The target is 4,5-dioxygenase from Bacterioplanes sanyensis.

Target sequence: MIREDFHAHVYFDLEAIDTARQVNQQAIEQLACARISTLREREVGPHTKPMFEVVFATENREHVVQWLEQNRQGLSVLVHPVTDDDYLAHTDGAVWLGQPLALKLETLR

Starting minibinder: MWLLEIILKNPEGSFEYVELEFEERPSEEEIKRIAKELVKKYGVGIDEEEVENMEYEEVSENMARFDDLRKPNGAYLGIELFREDDEYIR

Backbone model:
Amino acid sequence: MIREDFHAHVYFDLEAIDTARQVNQQAIEQLACARISTLREREVGPHTKPMFEVVFATENREHVVQWLEQNRQGLSVLVHPVTDDDYLAHTDGAVWLGQPLALKLETLR
Amino acid sequence: MWLLEIILKNPEGSFEYVELEFEERPSEEEIKRIAKELVKKYGVGIDEEEVENMEYEEVSENMARFDDLRKPNGAYLGIELFREDDEYIR
Repeated sequence: MIREDFHAHVYFDLEAIDTARQVNQQAIEQLACARISTLREREVGPHTKPMFEVVFATENREHVVQWLEQNRQGLSVLVHPVTDDDYLAHTDGAVWLGQPLALKLETLR
Repeated sequence: MWLLEIILKNPEGSFEYVELEFEERPSEEEIKRIAKELVKKYGVGIDEEEVENMEYEEVSENMARFDDLRKPNGAYLGIELFREDDEYIR
């Protein structure tokens, strides 16, 4: 079982879904320390683009973030901690790889 | 509408993606039954007891998932269940 200490969200536009599937499959094959979600092809929660989720424990953060930086193929990535304060986790606690995106922060109350 | 999404990888083949729709939420038992049929259908090399022993997690009232099943030879089974319009993701 993978402890849910962090989420990384890998965003894509639907026109680039083949790229997102490729990154998703590579993550499944290469990030055994993380849980890799299926693709969400619509906006959910605070997320303003389609995305898939990578869930990992604190001890694996350096490895997972480095892997994402090297393998995201230009897709934007949000990395945030999972804490009691979702708003802070998605603002001050967040790290972006690539282009930062707008978030629906009002959904995090 | 509930979506059951299953990803399978045969070590010698490509990934297989399966999506099934349900008006009412399928039970953990029903999901495991479906997954057992699929690993057999696609020759994934994961047996029924391994599927039966997968741990189930209620993420929210609108999402559940199983711990991924990974074999050293590259076989993989991933299963997620979510409500199409009201999924919980932080």

All structures and effects described here are model predictions, and none has been tested by experiment.

## Step 1: positions 15, 80 and 90

The binder receives p.Phe15Thr, p.Glu80Val and p.Arg90Asn. The predicted outcome for binding is a steep decline, with no reliable placement on the target.

In the starting binder, Phe15 lies against target helix residues Gln25, Ile28 and Glu29. Binder Glu80 hydrogen-bonds to target Thr38 and pairs with target Arg40, while the binder's terminal Arg90 pairs with target Asp86. An aromatic ring and both charges disappear together, so no single loss can be blamed. The start remains the running best.

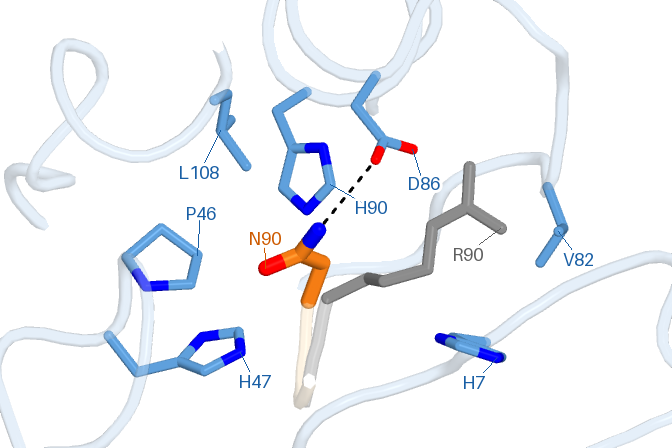
The site of p.Arg90Asn, with the old side chain gray, the new one orange and target residues, including His7, His47 and Asp86, blue. Here and below, any dashes link polar atoms that lie close in one sampled model; the text goes by what most predictions agree on, which may be fewer bonds.

## Step 2: positions 9 and 70

Calculations indicate that p.Lys9Thr with p.Arg70Val strongly disfavors complex formation, leaving no dependable pose.

Binder Lys9 only grazes target Glu29, but binder Arg70 hydrogen-bonds to the backbone of target Ile28 and rests on target Ala32. Valine's short, nonpolar side chain cannot make that bond, which may be the greater loss.

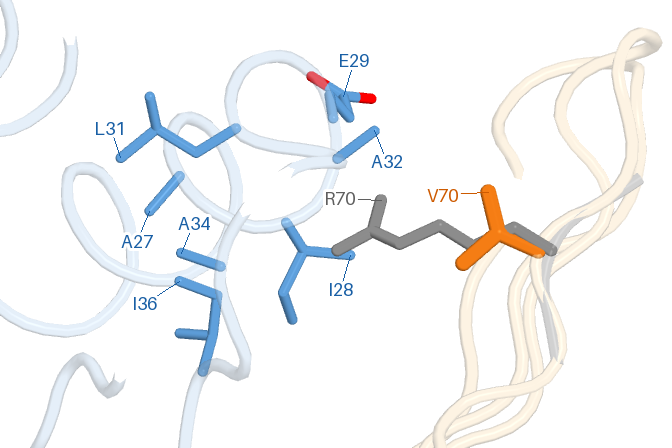
The p.Arg70Val variant overlaid on the earlier pose, near target Ile28 and Ala32.

## Step 3: positions 50 and 67

Together, p.Glu50Asp and p.Asp67Glu leave the design a stronger predicted binder.

Binder position 50, in a helix, has no lasting target contact in either form. Binder loop residue 67 still touches target Met1 and now hydrogen-bonds to its backbone, plausibly thanks to glutamate's longer reach. Binder Lys9 also settles against target Glu29, and binder Tyr88 engages target Gly45 and Thr107. Both mutations are carried forward.

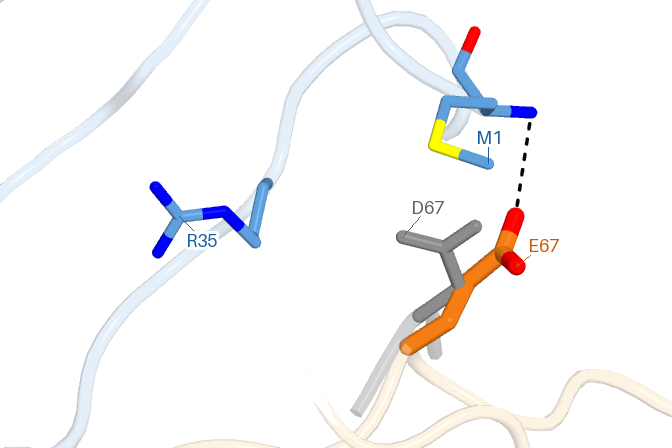
The site of p.Asp67Glu, with target Met1 and Arg35.

## Step 4: positions 9 and 80

With p.Lys9Arg and p.Glu80Leu, predicted binding deteriorates sharply versus the running best.

The model finds no convincing complex. Arginine preserves the binder's positive charge near target Glu29, whereas leucine cannot reproduce binder Glu80's polar bonds to target Thr38 and Arg40. Position 80 is therefore the likelier cause.

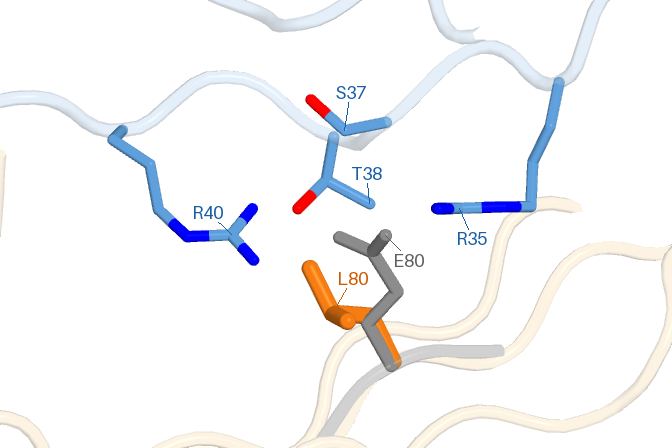
The p.Glu80Leu variant overlaid on the earlier pose, near target Ser37, Thr38 and Arg40.

## Step 5: positions 5, 76 and 87

According to the model, combining p.Glu5Gln, p.Tyr76Met and p.Glu87Gln likely diminishes binding greatly.

Binder Gln5 keeps the hydrogen bond to target Thr38, and binder Met76 still meets target Ile28. However, binder residue 87 loses its salt bridge to target Arg40, and the binder's unchanged Glu80 stops hydrogen-bonding to target Thr38. The damage may thus be partly indirect.

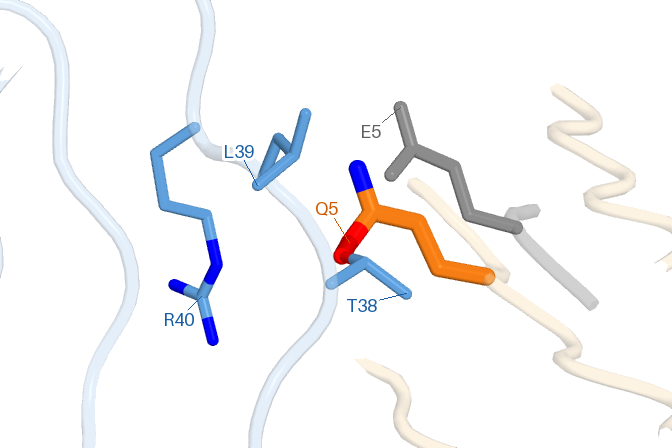
The site of p.Glu5Gln, with target Thr38, Leu39 and Arg40.

## Step 6: positions 5 and 15

The mutations p.Glu5Asp and p.Phe15Asp are made. The computed outcome is a large decline in binding.

Binder Asp5 retains the bond to target Thr38. Binder Asp15, though, merely brushes target Gln25, and binder Ile7 loses touch with target Ile28. A small carboxylate probably suits neither that hydrophobic side chain nor the target's acidic Glu29. A new salt bridge from binder Lys9 to that glutamate does not compensate.

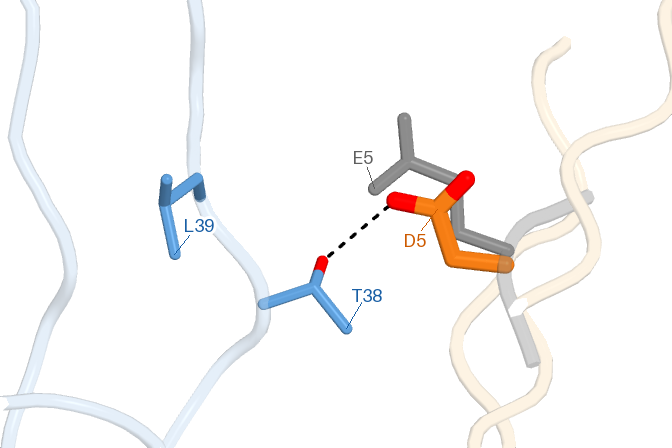
The site of p.Glu5Asp, with target Thr38 and Leu39.

## Step 7: positions 17 and 84

Calculations indicate that p.Tyr17Leu with p.Glu84Met heavily disfavors the complex, and the binder's placement becomes uncertain.

In the running best, binder Tyr17 lies against target Arg21 and Gln25, hydrogen-bonding to the latter, and binder Glu84 pairs with target Arg42. Both replacements are nonpolar and seem poorly matched to these polar partners.

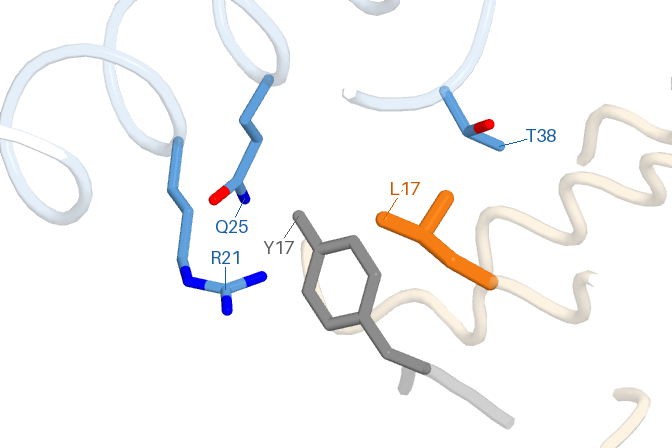
The site of p.Tyr17Leu, with target Arg21, Gln25 and Thr38.

## Step 8: positions 5 and 57

The pair p.Glu5Asn and p.Glu57Arg leaves the design a stronger binder in the model.

Asn5, on the binder's first strand, keeps the hydrogen bond to target Thr38, so that contact needs no charge. Binder Arg57 reaches target Met1, where the glutamate had no steady partner, and binder Glu80 adds packing against target Thr38. Either mutation could account for the gain, and both join the running best.

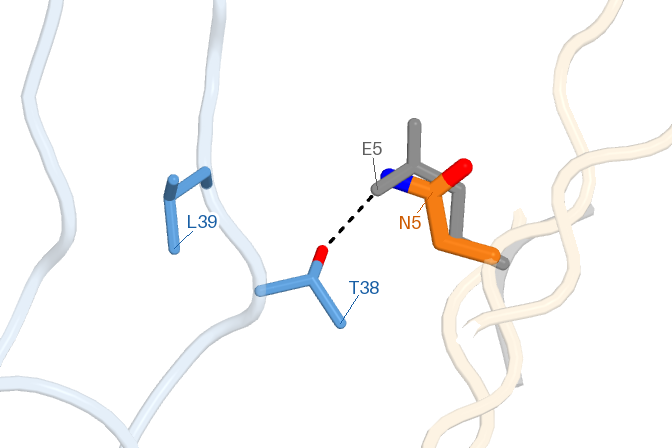
The site of p.Glu5Asn, with target Thr38 and Leu39.

## Step 9: positions 15, 87 and 90

With p.Phe15Met, p.Glu87Leu and p.Arg90Glu, modelled binding falls far below the running best.

Binder Met15 touches target Gln25 but misses Ile28 and Glu29 on the same helix. Binder Leu87 gives up the salt bridge to target Arg40. Reversing the charge at binder position 90 removes the pairing with target Asp86 and may introduce repulsion.

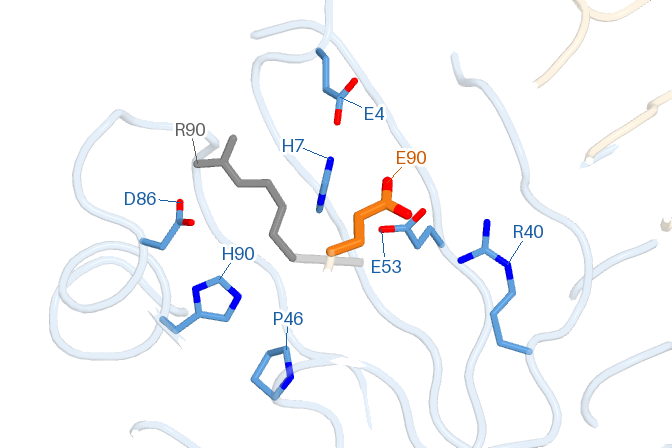
The site of p.Arg90Glu, with target residues including His7, Arg40 and Asp86.

## Step 10: positions 15 and 17

The model suggests that p.Phe15His with p.Tyr17Gln likely diminishes binding severely, and it yields no trustworthy pose.

Both original rings project from the binder's second strand onto the target helix around Gln25. The smaller, more polar replacements can form hydrogen bonds but probably cover this surface less well.

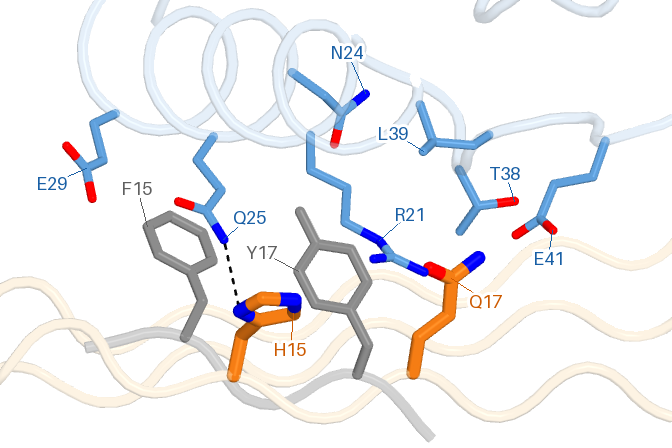
The sites of p.Phe15His and p.Tyr17Gln, with target residues including Arg21, Gln25 and Glu29.

## Step 11: positions 9 and 80

The binder receives p.Lys9Tyr and p.Glu80Leu. The expected outcome for binding is a large decline, without a well-defined complex.

Tyrosine removes the binder's positive charge beside target Glu29. Yet binder Leu80 fares badly whether that charge is kept, as in step 4, or removed. This strengthens the suspicion that the polar contacts around target Thr38 matter.

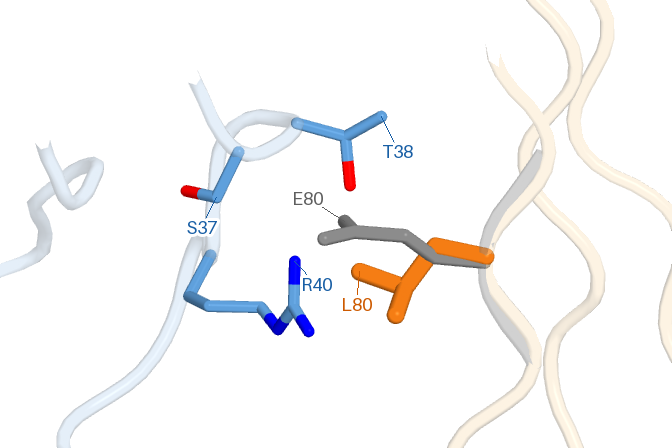
The p.Glu80Leu variant superimposed on the earlier pose, beside target Ser37, Thr38 and Arg40.

## Step 12: positions 80, 82 and 85

Calculations indicate that p.Glu80Lys, p.Phe82Glu and p.Asp85Trp together strongly disfavor complex formation.

No reliable pose emerges, so only the old contacts offer clues. Binder Lys80 would bring a positive charge toward target Arg40, just as that arginine loses the ring of binder Phe82. Tryptophan also cannot replace the salt bridge from binder Asp85 to target Arg42.

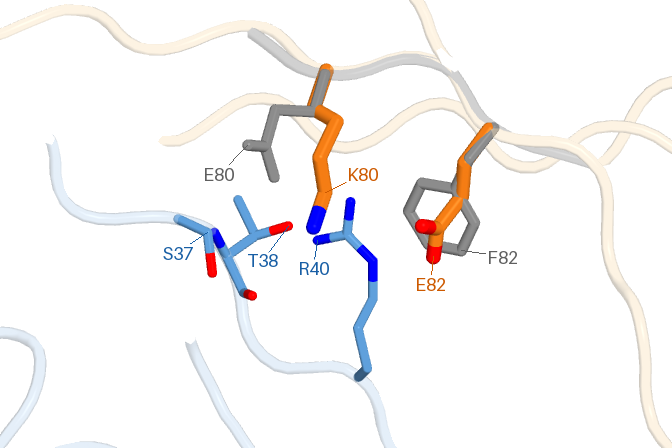
The variant with p.Glu80Lys and p.Phe82Glu overlaid on the earlier pose, near target Ser37, Thr38 and Arg40.

## Step 13: positions 7 and 70

Introducing p.Ile7Thr and p.Arg70Trp leaves a weaker predicted binder, though the drop is less severe than the earlier ones.

Binder Ile7 spans target Ile28 and Thr38, which the smaller threonine hardly reaches. Binder Trp70 leans on target Ile28 but lacks arginine's hydrogen bond to its backbone. Added bulk at one site apparently cannot offset the lost bond and looser packing.

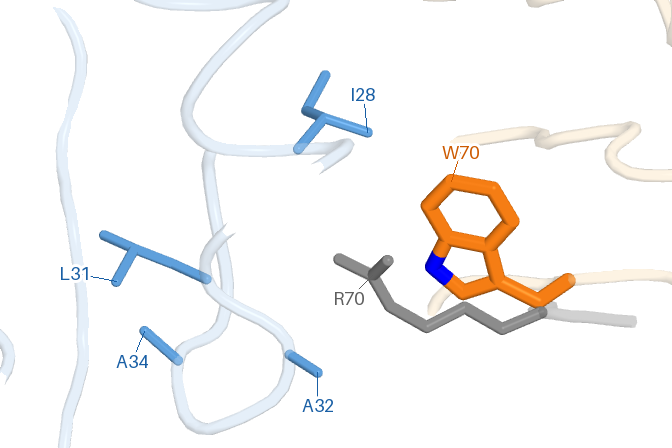
The site of p.Arg70Trp, with target Ile28, Leu31, Ala32 and Ala34.

## Step 14: positions 68, 80 and 82

With p.Asp68Arg, p.Glu80Gln and p.Phe82Glu, computed binding deteriorates greatly versus the running best, and the binder cannot be placed reliably.

Binder Gln80 keeps glutamate's size but changes its charge and hydrogen bonding, while binder Glu82 removes the ring beside target Arg40. Binder Asp68 only skims target Arg35, but an arginine there might be repelled. Each could contribute.

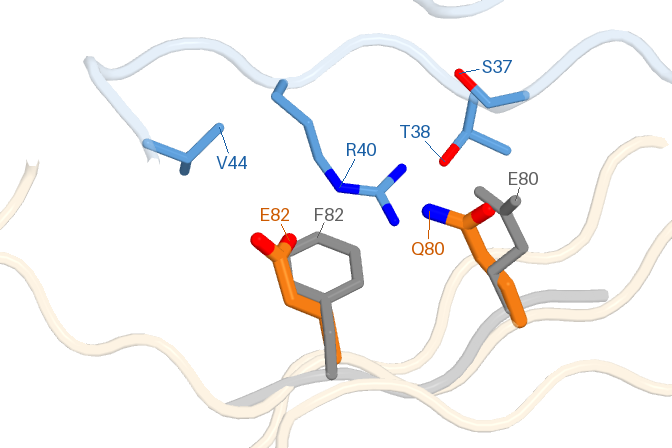
The variant with p.Glu80Gln and p.Phe82Glu overlaid on the earlier pose, near target Thr38, Arg40 and Val44.

## Step 15: positions 84 and 90

According to the model, p.Glu84Val with p.Arg90Asn likely weakens binding by a wide margin.

Binder Arg90 pairs with target Asp86, hydrogen-bonds to the backbone of target Thr83 and lies against target His7 and Val82. Asparagine holds no steady contact there, and the pose shifts. Since binder Val84 gains packing against target Arg42, losing the terminal anchor is the more plausible cause.

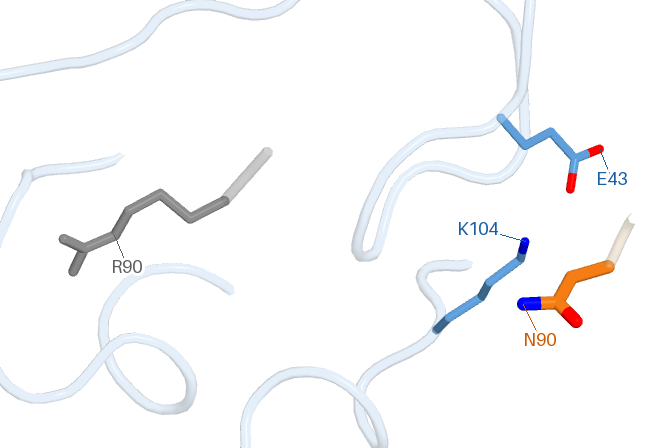
The site of p.Arg90Asn, with the old binder overlaid on the new pose near target Glu43 and Lys104.

## Step 16: positions 5, 76 and 85

The mutations p.Asn5Gln, p.Tyr76Phe and p.Asp85Gln are made. The predicted outcome for binding is a decline.

Binder Gln5 and Phe76 preserve the contacts with target Thr38 and Ile28, respectively, but binder Gln85 loses the salt bridge to target Arg42. Binder Glu80 also loses its hydrogen bonds to target Thr38, as in step 5. Both steps introduce Gln5 and replace Tyr76 in the binder, so either change might disturb those bonds.

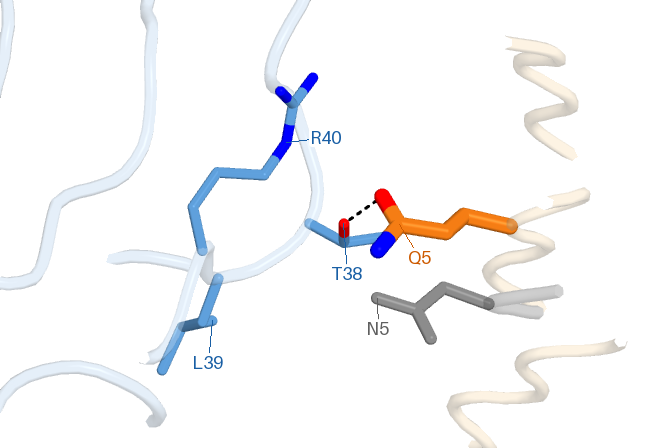
The site of p.Asn5Gln, with target Thr38, Leu39 and Arg40.

## Step 17: positions 76 and 80

Calculations indicate that p.Tyr76Gln with p.Glu80Gln strongly disfavors association, giving no credible pose.

Both residues lie on the binder's sixth strand. One mutation takes an aromatic ring from target Ile28, and the other takes a carboxylate from target Thr38 and Arg40. A neutral amide may be a poor substitute at either site.

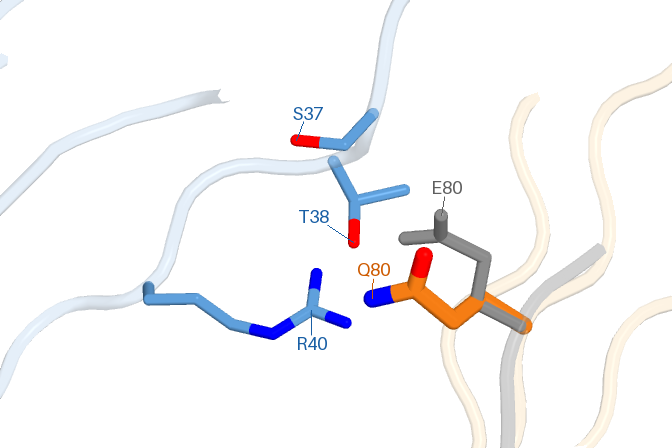
The p.Glu80Gln variant overlaid on the earlier pose, near target Ser37, Thr38 and Arg40.

## Step 18: positions 62, 63 and 87

Together, p.Asn62Asp, p.Met63Phe and p.Glu87Met leave the design a stronger predicted binder.

The mutated residues' own contacts do not explain this. Binder position 62 has no steady partner, position 63 only grazes target Arg40 before and after, and position 87 loses its salt bridge to that arginine. The benefit may be indirect: target Arg40 now pairs with binder Asp86 instead of binder Glu80 and Glu87, and binder Tyr17 gains packing and a hydrogen bond at target Arg21. All three mutations are kept.

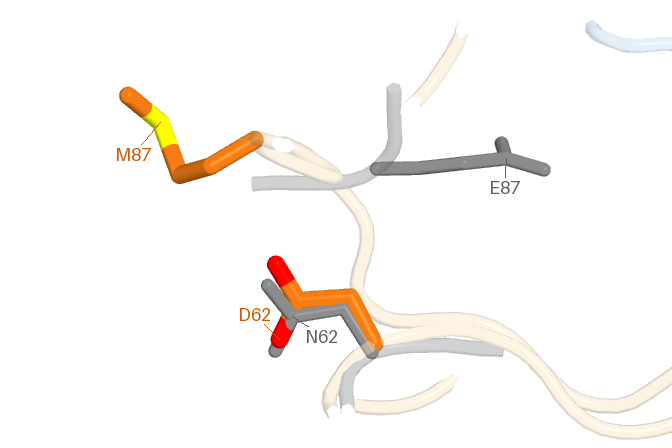
The sites of p.Glu87Met and p.Asn62Asp, with the old binder overlaid on the new pose and no target residue close enough to draw.

## The resulting design

The best design overall comes from step 18 and is predicted to bind far better than the start. It carries p.Glu5Asn, p.Glu50Asp, p.Glu57Arg, p.Asn62Asp, p.Met63Phe, p.Asp67Glu and p.Glu87Met.

Final sequence: MWLLNIILKNPEGSFEYVELEFEERPSEEEIKRIAKELVKKYGVGIDEEDVENMEYREVSEDFARFEDLRKPNGAYLGIELFREDDMYIR

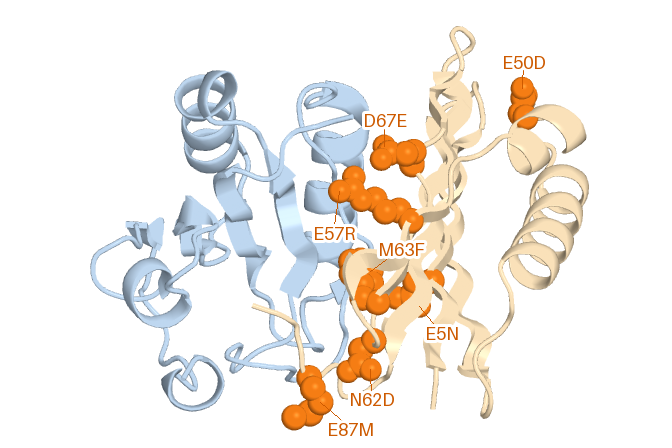
The whole final complex, with the target pale blue, the binder pale orange and side chains that differ from the start as orange spheres.

## What this target wants

Every step combines mutations, so preferences at individual positions are inferences. Against the target helix from Arg21 to Glu29, the predictions favor broad hydrophobic and aromatic side chains: binder Ile7, Phe15, Tyr17 and Tyr76. Beside them, binder Arg70 supplies a long hydrogen-bond donor to the backbone of target Ile28.

At target Thr38, they favor binder Glu80 and a short polar residue, asparagine, at binder position 5. The glutamate's hydrogen bonds appear to matter more than its salt bridge, which the best design lacks. Target Arg40 and Arg42 suit binder Phe82 and nearby acidic loop residues, here binder Glu84 and Asp86, although the pairings can shift. At the binder's terminus, the predictions favor Arg90 facing the target's own Asp86, and the long side chains of binder Arg57 and Glu67 may help by reaching target Met1.

The predictions argue against replacing binder Glu80, shortening binder Arg90 or reversing its charge, and putting smaller or more polar residues against the target helix. They favor keeping these anchors and varying the residues around them.